# Sequence edits in a minibinder against a putative monooxygenase

The target was a putative monooxygenase from Roseisalinus antarcticus, possibly a single domain of it.

Target sequence: MEQPVEQRLVAKITAVPGKEAELGQMLTRLVTDTRSEEGCLRYDLYQDPDDAGTWIFVENWASYEIWQKHVNGPGFQAFKKAIVGIAATGPYKFDDFA

Starting minibinder: MLFEYEFPDPDEARRFYRNVRRIAKRLGIPVNSPSGEPVLQLLVRGYRVAIIPPPGRDARRLSAEEIERIAREALRLLRR

Structure prediction before any mutation:
């Protein structure tokens, strides 16, 4: 049985052209809700100032299993459904970081 | 890798962002590719700027030293 290992990752999401403001509002709500989840250590949203449709999440989770719970959880699944036709790419893991 | 820089206010963070972007352009380093190509990502969150180099698995890599050099020059340009 493995000990928990903190997960540190970067994820990227981009908007369908013309849906930037709508996606941004949804991402802000997602950040607020996700930060309240047990085991969420960091959930920060960065944006490209010269591309209103590109965001990157910087995330820390207490373990891989907790991160899996988030990804498979009802909040994130509802978000994934809601962004159909609004997000052009992502959310997808872009890189891990120490 | 993730490099984060914090500033006294959002305007200074944006100036740093613009300086980094200008330096990268001069050096021929692609920034914020819309295609998702693994290039330098340069991002802002209020008072903070994040620099995210390409993942280590990609053919093109920037060392921490190269990024810190770019950041130092960008900081120097803020002071005049």
């Amino acid at each position: 049985m493995e000990q928990p290992v903190e997960q540190r990752l970067v994820a990227k999401i981009t908007a369908v052209p013309g849906k930037e403001a709508e996606l941004g509002q949804m991402l802000t709500r997602l950040v607020t809700d996700t930060r309240s989840e047990e085991g969420c250590l960091r959930y920060d949203l960065y944006q490209d100032p010269d591309d209103a449709g590109t965001w990157i999440f910087v995330e820390n989770w207490a373990s891989y299993e907790i991160w899996q719970k988030h990804v498979n959880g009802p909040g994130f699944q509802a978000f994934k459904k809601a962004i159909v036709g609004i997000a052009a790419t992502g959310p997808y893991k872009f890189d891990d970081f120490a | 890798m993730l490099f984060e820089y914090e500033f006294p206010d959002p305007d200074e963070a944006r100036r740093f962002y613009r300086n980094v972007r200008r330096i990268a352009k001069r050096l021929g380093i692609p920034v914020n590719s819309p295609s998702g190509e693994p290039v330098l990502q340069l991002l802002v969150r209020g008072y903070r700027v994040a620099i995210i180099p390409p993942p280590g698995r990609d053919a093109r890599r920037l060392s921490a030293e190269e990024i810190e050099r770019i950041a130092r020059e960008a900081l120097r340009l803020l002071r005049r």

All structures were modelled, and every effect on binding reported here comes from a calculation rather than an experiment.

Step 1. With L43G and A50L, the binder outperformed the starting design in silico and became the parent. Binder L43 had lain against target Y46, Q47, D48 and I56, whereas glycine only grazed Y46 and Q47. On the neighbouring strand, L50 kept the alanine's contact with target Y46 and also reached V58. The larger side chain may have covered this hydrophobic patch better, although neither edit was tested alone.

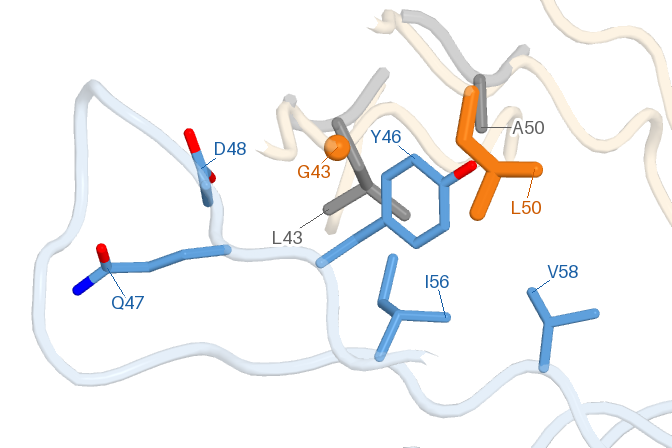
L43G and A50L, with old side chains in gray, new ones in orange and target Y46, Q47, D48, I56 and V58 in blue. Throughout, dashed lines are the polar contacts of just the one model drawn; the description keeps to bonds found in a majority of the models.

Step 2. The strand edits G43N and V49A underperformed the parent in silico and were dropped. Binder G43 and V49 had both lightly touched target Y46. No reliable binding arrangement emerged for the variant, so crowding by the asparagine or weaker support from the alanine remained conjecture.

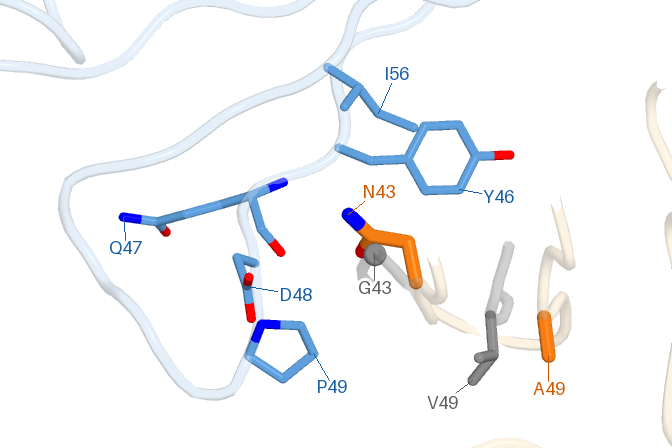
G43N and V49A beside target Y46, Q47, D48, P49 and I56.

Step 3. L42V with V44L underperformed by a wide margin in silico. Binder L42 had made little contact, but V44 had formed a backbone hydrogen bond with target Q47 and rested against P49. Valine favors strand geometry, and leucine may have disturbed this pairing, though the variant could not be placed with confidence.

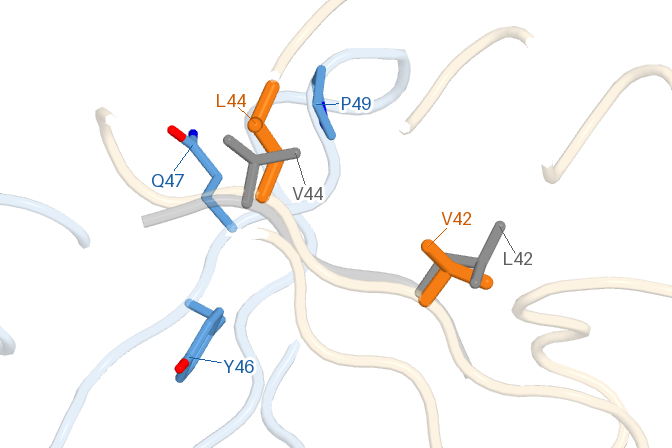
V44L and L42V, overlaid on the earlier design's pose, near target Y46, Q47 and P49.

Step 4. A variant carrying G43R, R45N and I52V underperformed in silico, and its placement was uncertain. Binder R45 had formed a salt bridge with target D44 and lain along L45 and Y46, while I52 had contacted V10 and F94. Asparagine lacks the charge for that bridge, and arginine at binder position 43 may have been too bulky.

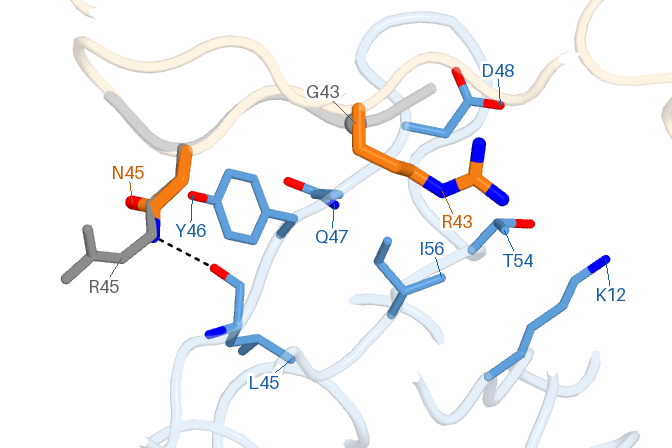
R45N and G43R with target K12, L45, Y46, Q47, D48, T54 and I56.

Step 5. Y17H and L50M together underperformed the parent in silico. Binder Y17, on the first helix, had hydrogen-bonded to target D48 and D50 and leaned on P49, and L50 had covered Y46 and V58. A more polar ring and a more flexible side chain may have suited these surfaces less well, but no dependable model was obtained.

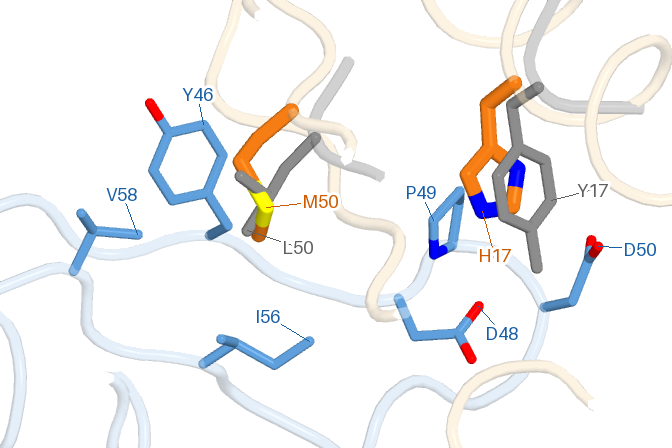
Y17H and L50M near target Y46, D48, P49, D50, I56 and V58.

Step 6. The helix edits R14K and Y17F outperformed the parent in silico and were carried forward. Binder K14 stayed against target P49. F17 gave up the tyrosine's hydrogen bonds but sat against target D48 and P49, while binder R18 gained a salt bridge to D50 and R21 settled against the same aspartate. The hydroxyl thus appeared dispensable, perhaps because the arginines satisfied that acidic side chain.

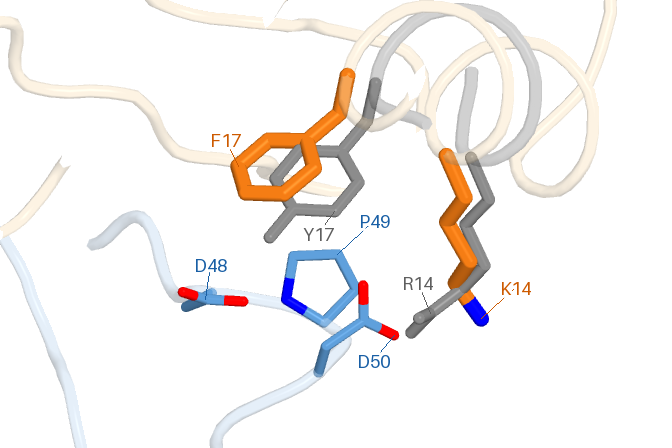
Y17F and R14K at target D48, P49 and D50.

Step 7. Introducing L2S and R57K gave a design that underperformed in silico. Binder L2 had brushed target V10, R42, V58 and D96, whereas serine brushed only R42 and F97. The salt bridge from binder R57 to target D95 disappeared with lysine, and binder R45 lost contact with target L45. These losses plausibly explained the decline.

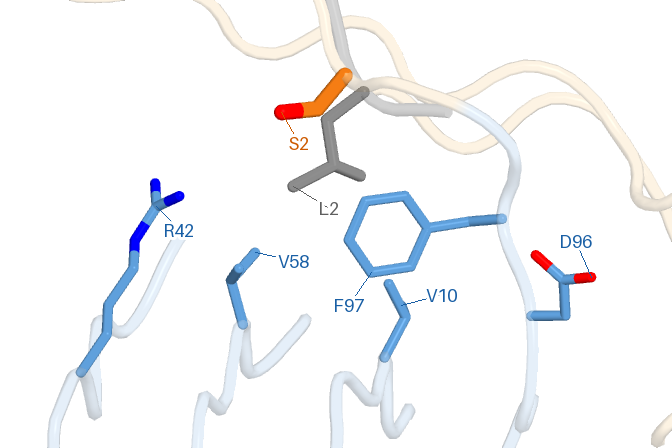
L2S with target V10, R42, V58, D96 and F97.

Step 8. Q41E combined with L42S underperformed heavily in silico and yielded no trustworthy pose. Binder Q41 had lightly touched target K12, I56 and F94, and L42 had grazed I56. Despite the nearby lysine, a charge may have been costly on this largely nonpolar surface, and serine may have destabilized the binder's strand.

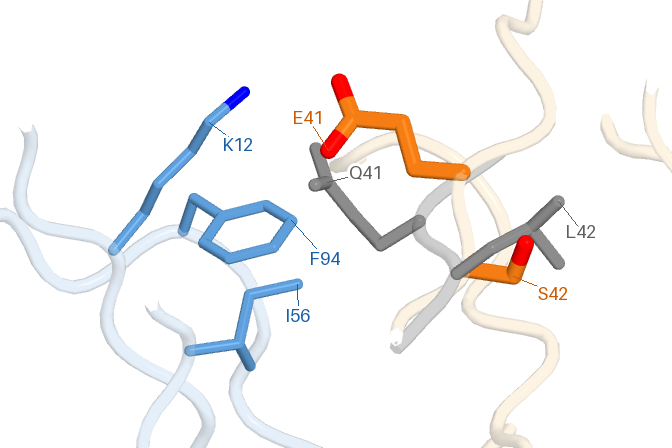
Q41E and L42S near target K12, I56 and F94.

Step 9. The pair F17Y and R45E fell far short of the parent, underperforming in silico with no reliable placement. Tyrosine at binder position 17 had been tolerated earlier, which pointed to R45E as the likelier cause. Glutamate could have complemented target R35, but it would have replaced the salt bridge to D44 with repulsion.

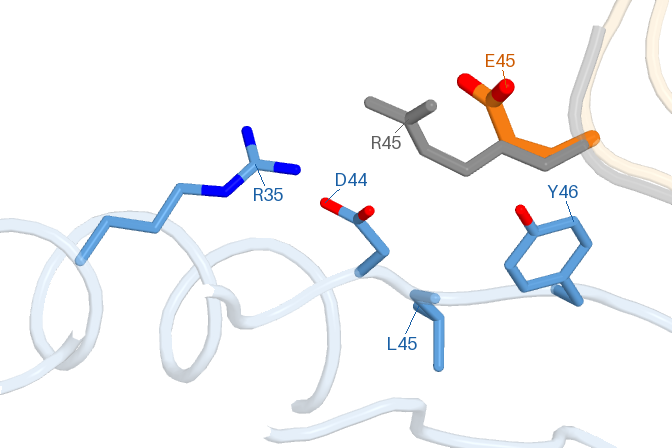
R45E with target R35, D44, L45 and Y46.

Step 10. Q41L and R72D produced the next parent, outperforming the previous one in silico. Binder L41 lightly touched target V10, K12 and I56, a surface that plausibly favored a nonpolar side chain. Position 72, on the binder's second helix, had no stable contact before or after. Elsewhere, binder N32 met target T54, and the backbones of binder P34 and S35 hydrogen-bonded to target T89 and K12, respectively, suggesting a better-seated loop.

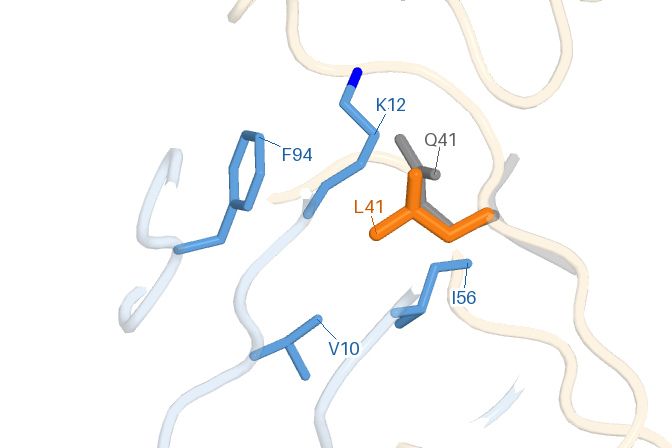
Q41L beside target V10, K12, I56 and F94.

Step 11. With L2T, Y47R and I52V, the design outperformed the parent in silico, and all three edits were kept. Binder T2 exchanged the leucine's packing against target V58 and F97 for a slight touch on V10. V52 remained against target V10, and binder position 47 made no lasting contact in either form. The contacts did not explain the gain.

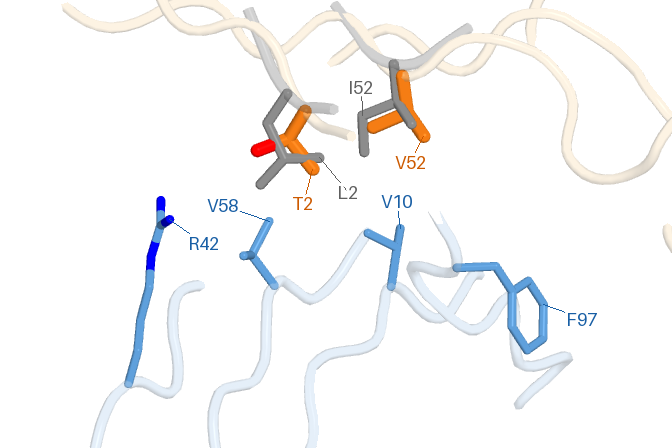
L2T and I52V with target V10, R42, V58 and F97.

Step 12. E4R with R21L underperformed severely in silico. Binder E4 had formed a salt bridge with target R42 and a hydrogen bond with Y46, and binder R21 had paired with D50. The variant's position was unresolved, but losing both charge pairs and bringing an arginine toward target R42 offered a likely explanation.

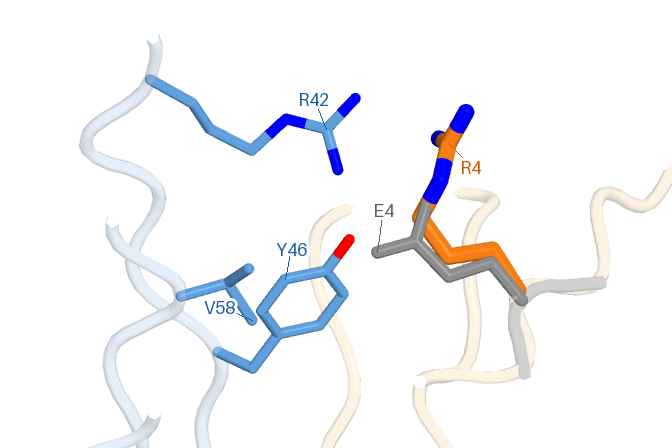
E4R near target R42, Y46 and V58.

Step 13. The histidine edits F17H and R45H underperformed greatly in silico, and the binder adopted a different pose. Binder position 17 left target D48 and P49 and only grazed D95, while position 45 left D44, L45 and Y46 for K93 and F94. Histidine, polar and mostly uncharged, apparently could not maintain the original anchors.

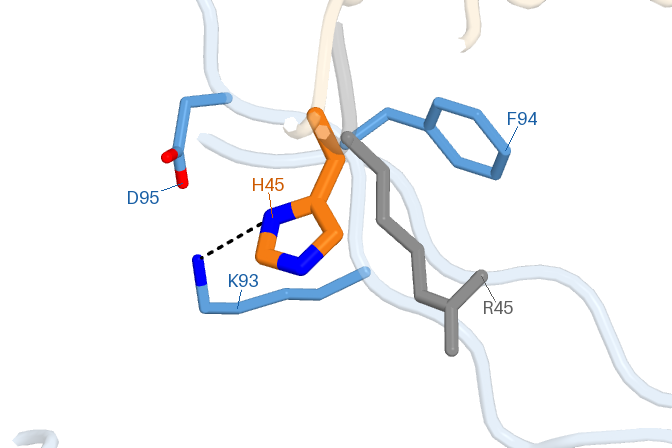
R45H with target K93, F94 and D95, the old binder overlaid on the new pose.

Step 14. Three aromatic edits, L41W, V44Y and L50F, underperformed by a large margin in silico. Binder Y44 kept the backbone bond to target Q47 and the contact with P49, but W41 moved from target F94 to V10 and I56, and F50 retained Y46 while losing V58. The binder shifted, separating its R21 from target D50 and its N32 from D48 and T54. The added bulk probably prevented close seating.

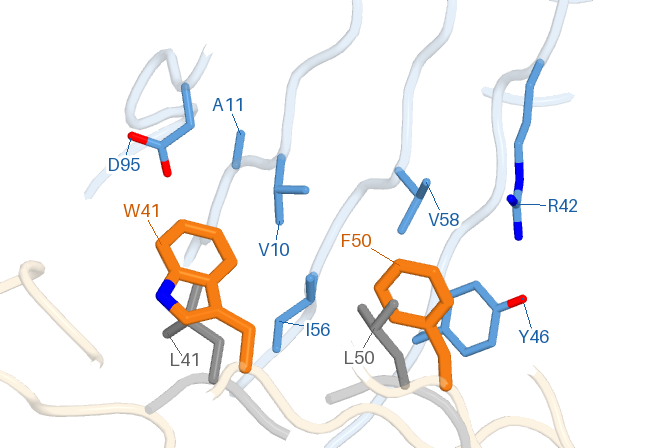
L41W and L50F with target V10, A11, R42, Y46, I56, V58 and D95.

Step 15. M1E, G36K and L42I left the design about level with the parent in silico and were not retained. Binder position 1 lost its backbone hydrogen bond to target D96, K36 lay against target Y92, and I42 grazed I56 as leucine had. Binder P38 and P54 also reached target F94, and L41 reached K12. The gains and the loss may have cancelled.

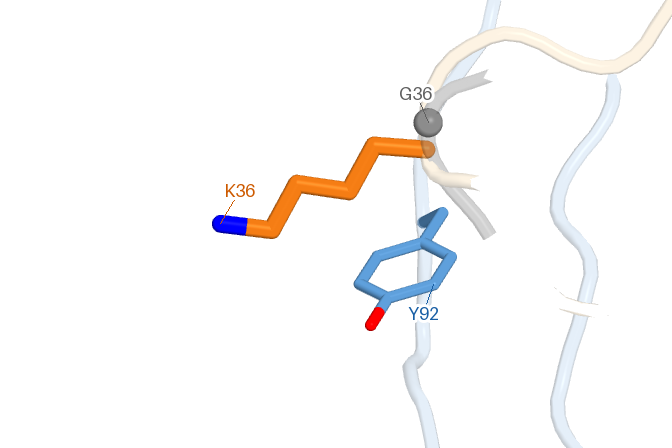
G36K beside target Y92.

Step 16. M1I and S33Y underperformed the parent in silico and were discarded. Binder I1 only brushed target D96, without the earlier backbone hydrogen bond. Y33 preserved the serine's backbone bond to target K12, so the ring brought no evident benefit, and binder N32 lost contact with target T54. These small losses may have accounted for the result.

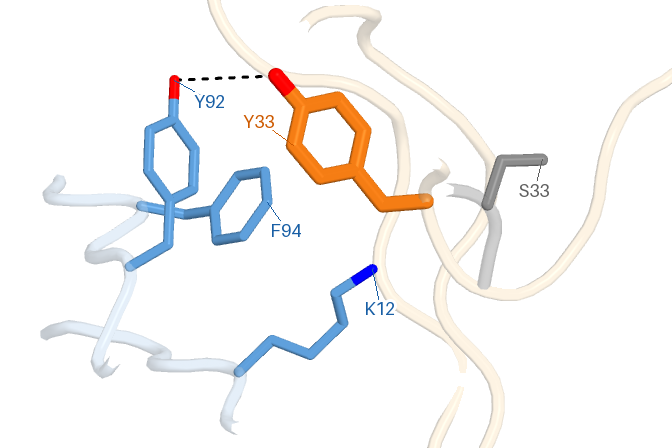
S33Y near target K12, Y92 and F94.

The best design came from step 11 and far outperformed the start in silico, with a confidently predicted interface. It carried L2T, R14K, Y17F, Q41L, L43G, Y47R, A50L, I52V and R72D.

Final minibinder: MTFEYEFPDPDEAKRFFRNVRRIAKRLGIPVNSPSGEPVLLLGVRGRRVLIVPPPGRDARRLSAEEIERIADEALRLLRR

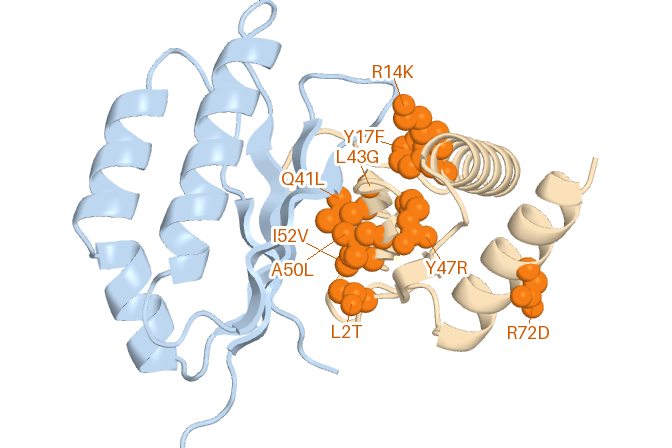
The final complex, with the target in pale blue, the binder in pale orange and side chains that differ from the start as orange spheres.

The predictions favored a binder strand paired with target Q47 through the backbone of V44, with glycine beside it at position 43. Moderately sized aliphatic side chains suited the target's hydrophobic sheet: binder L50 on Y46 and V58, V52 on V10, and L41 on F94. Binder F17 supplied a nonpolar ring against target D48 and P49, and N32 a hydrogen bond to D48. Complementary charges completed the interface, with binder E4 facing target R42, R45 facing D44, and R18 and R21 facing D50.

Because edits came in groups, individual contributions remained inferences. The predictions nevertheless favored avoiding charge reversal at binder positions 4 and 45, histidine at 17, neutral polar replacements at 45, added bulk at 43 and 44, and large aromatics at 41 and 50.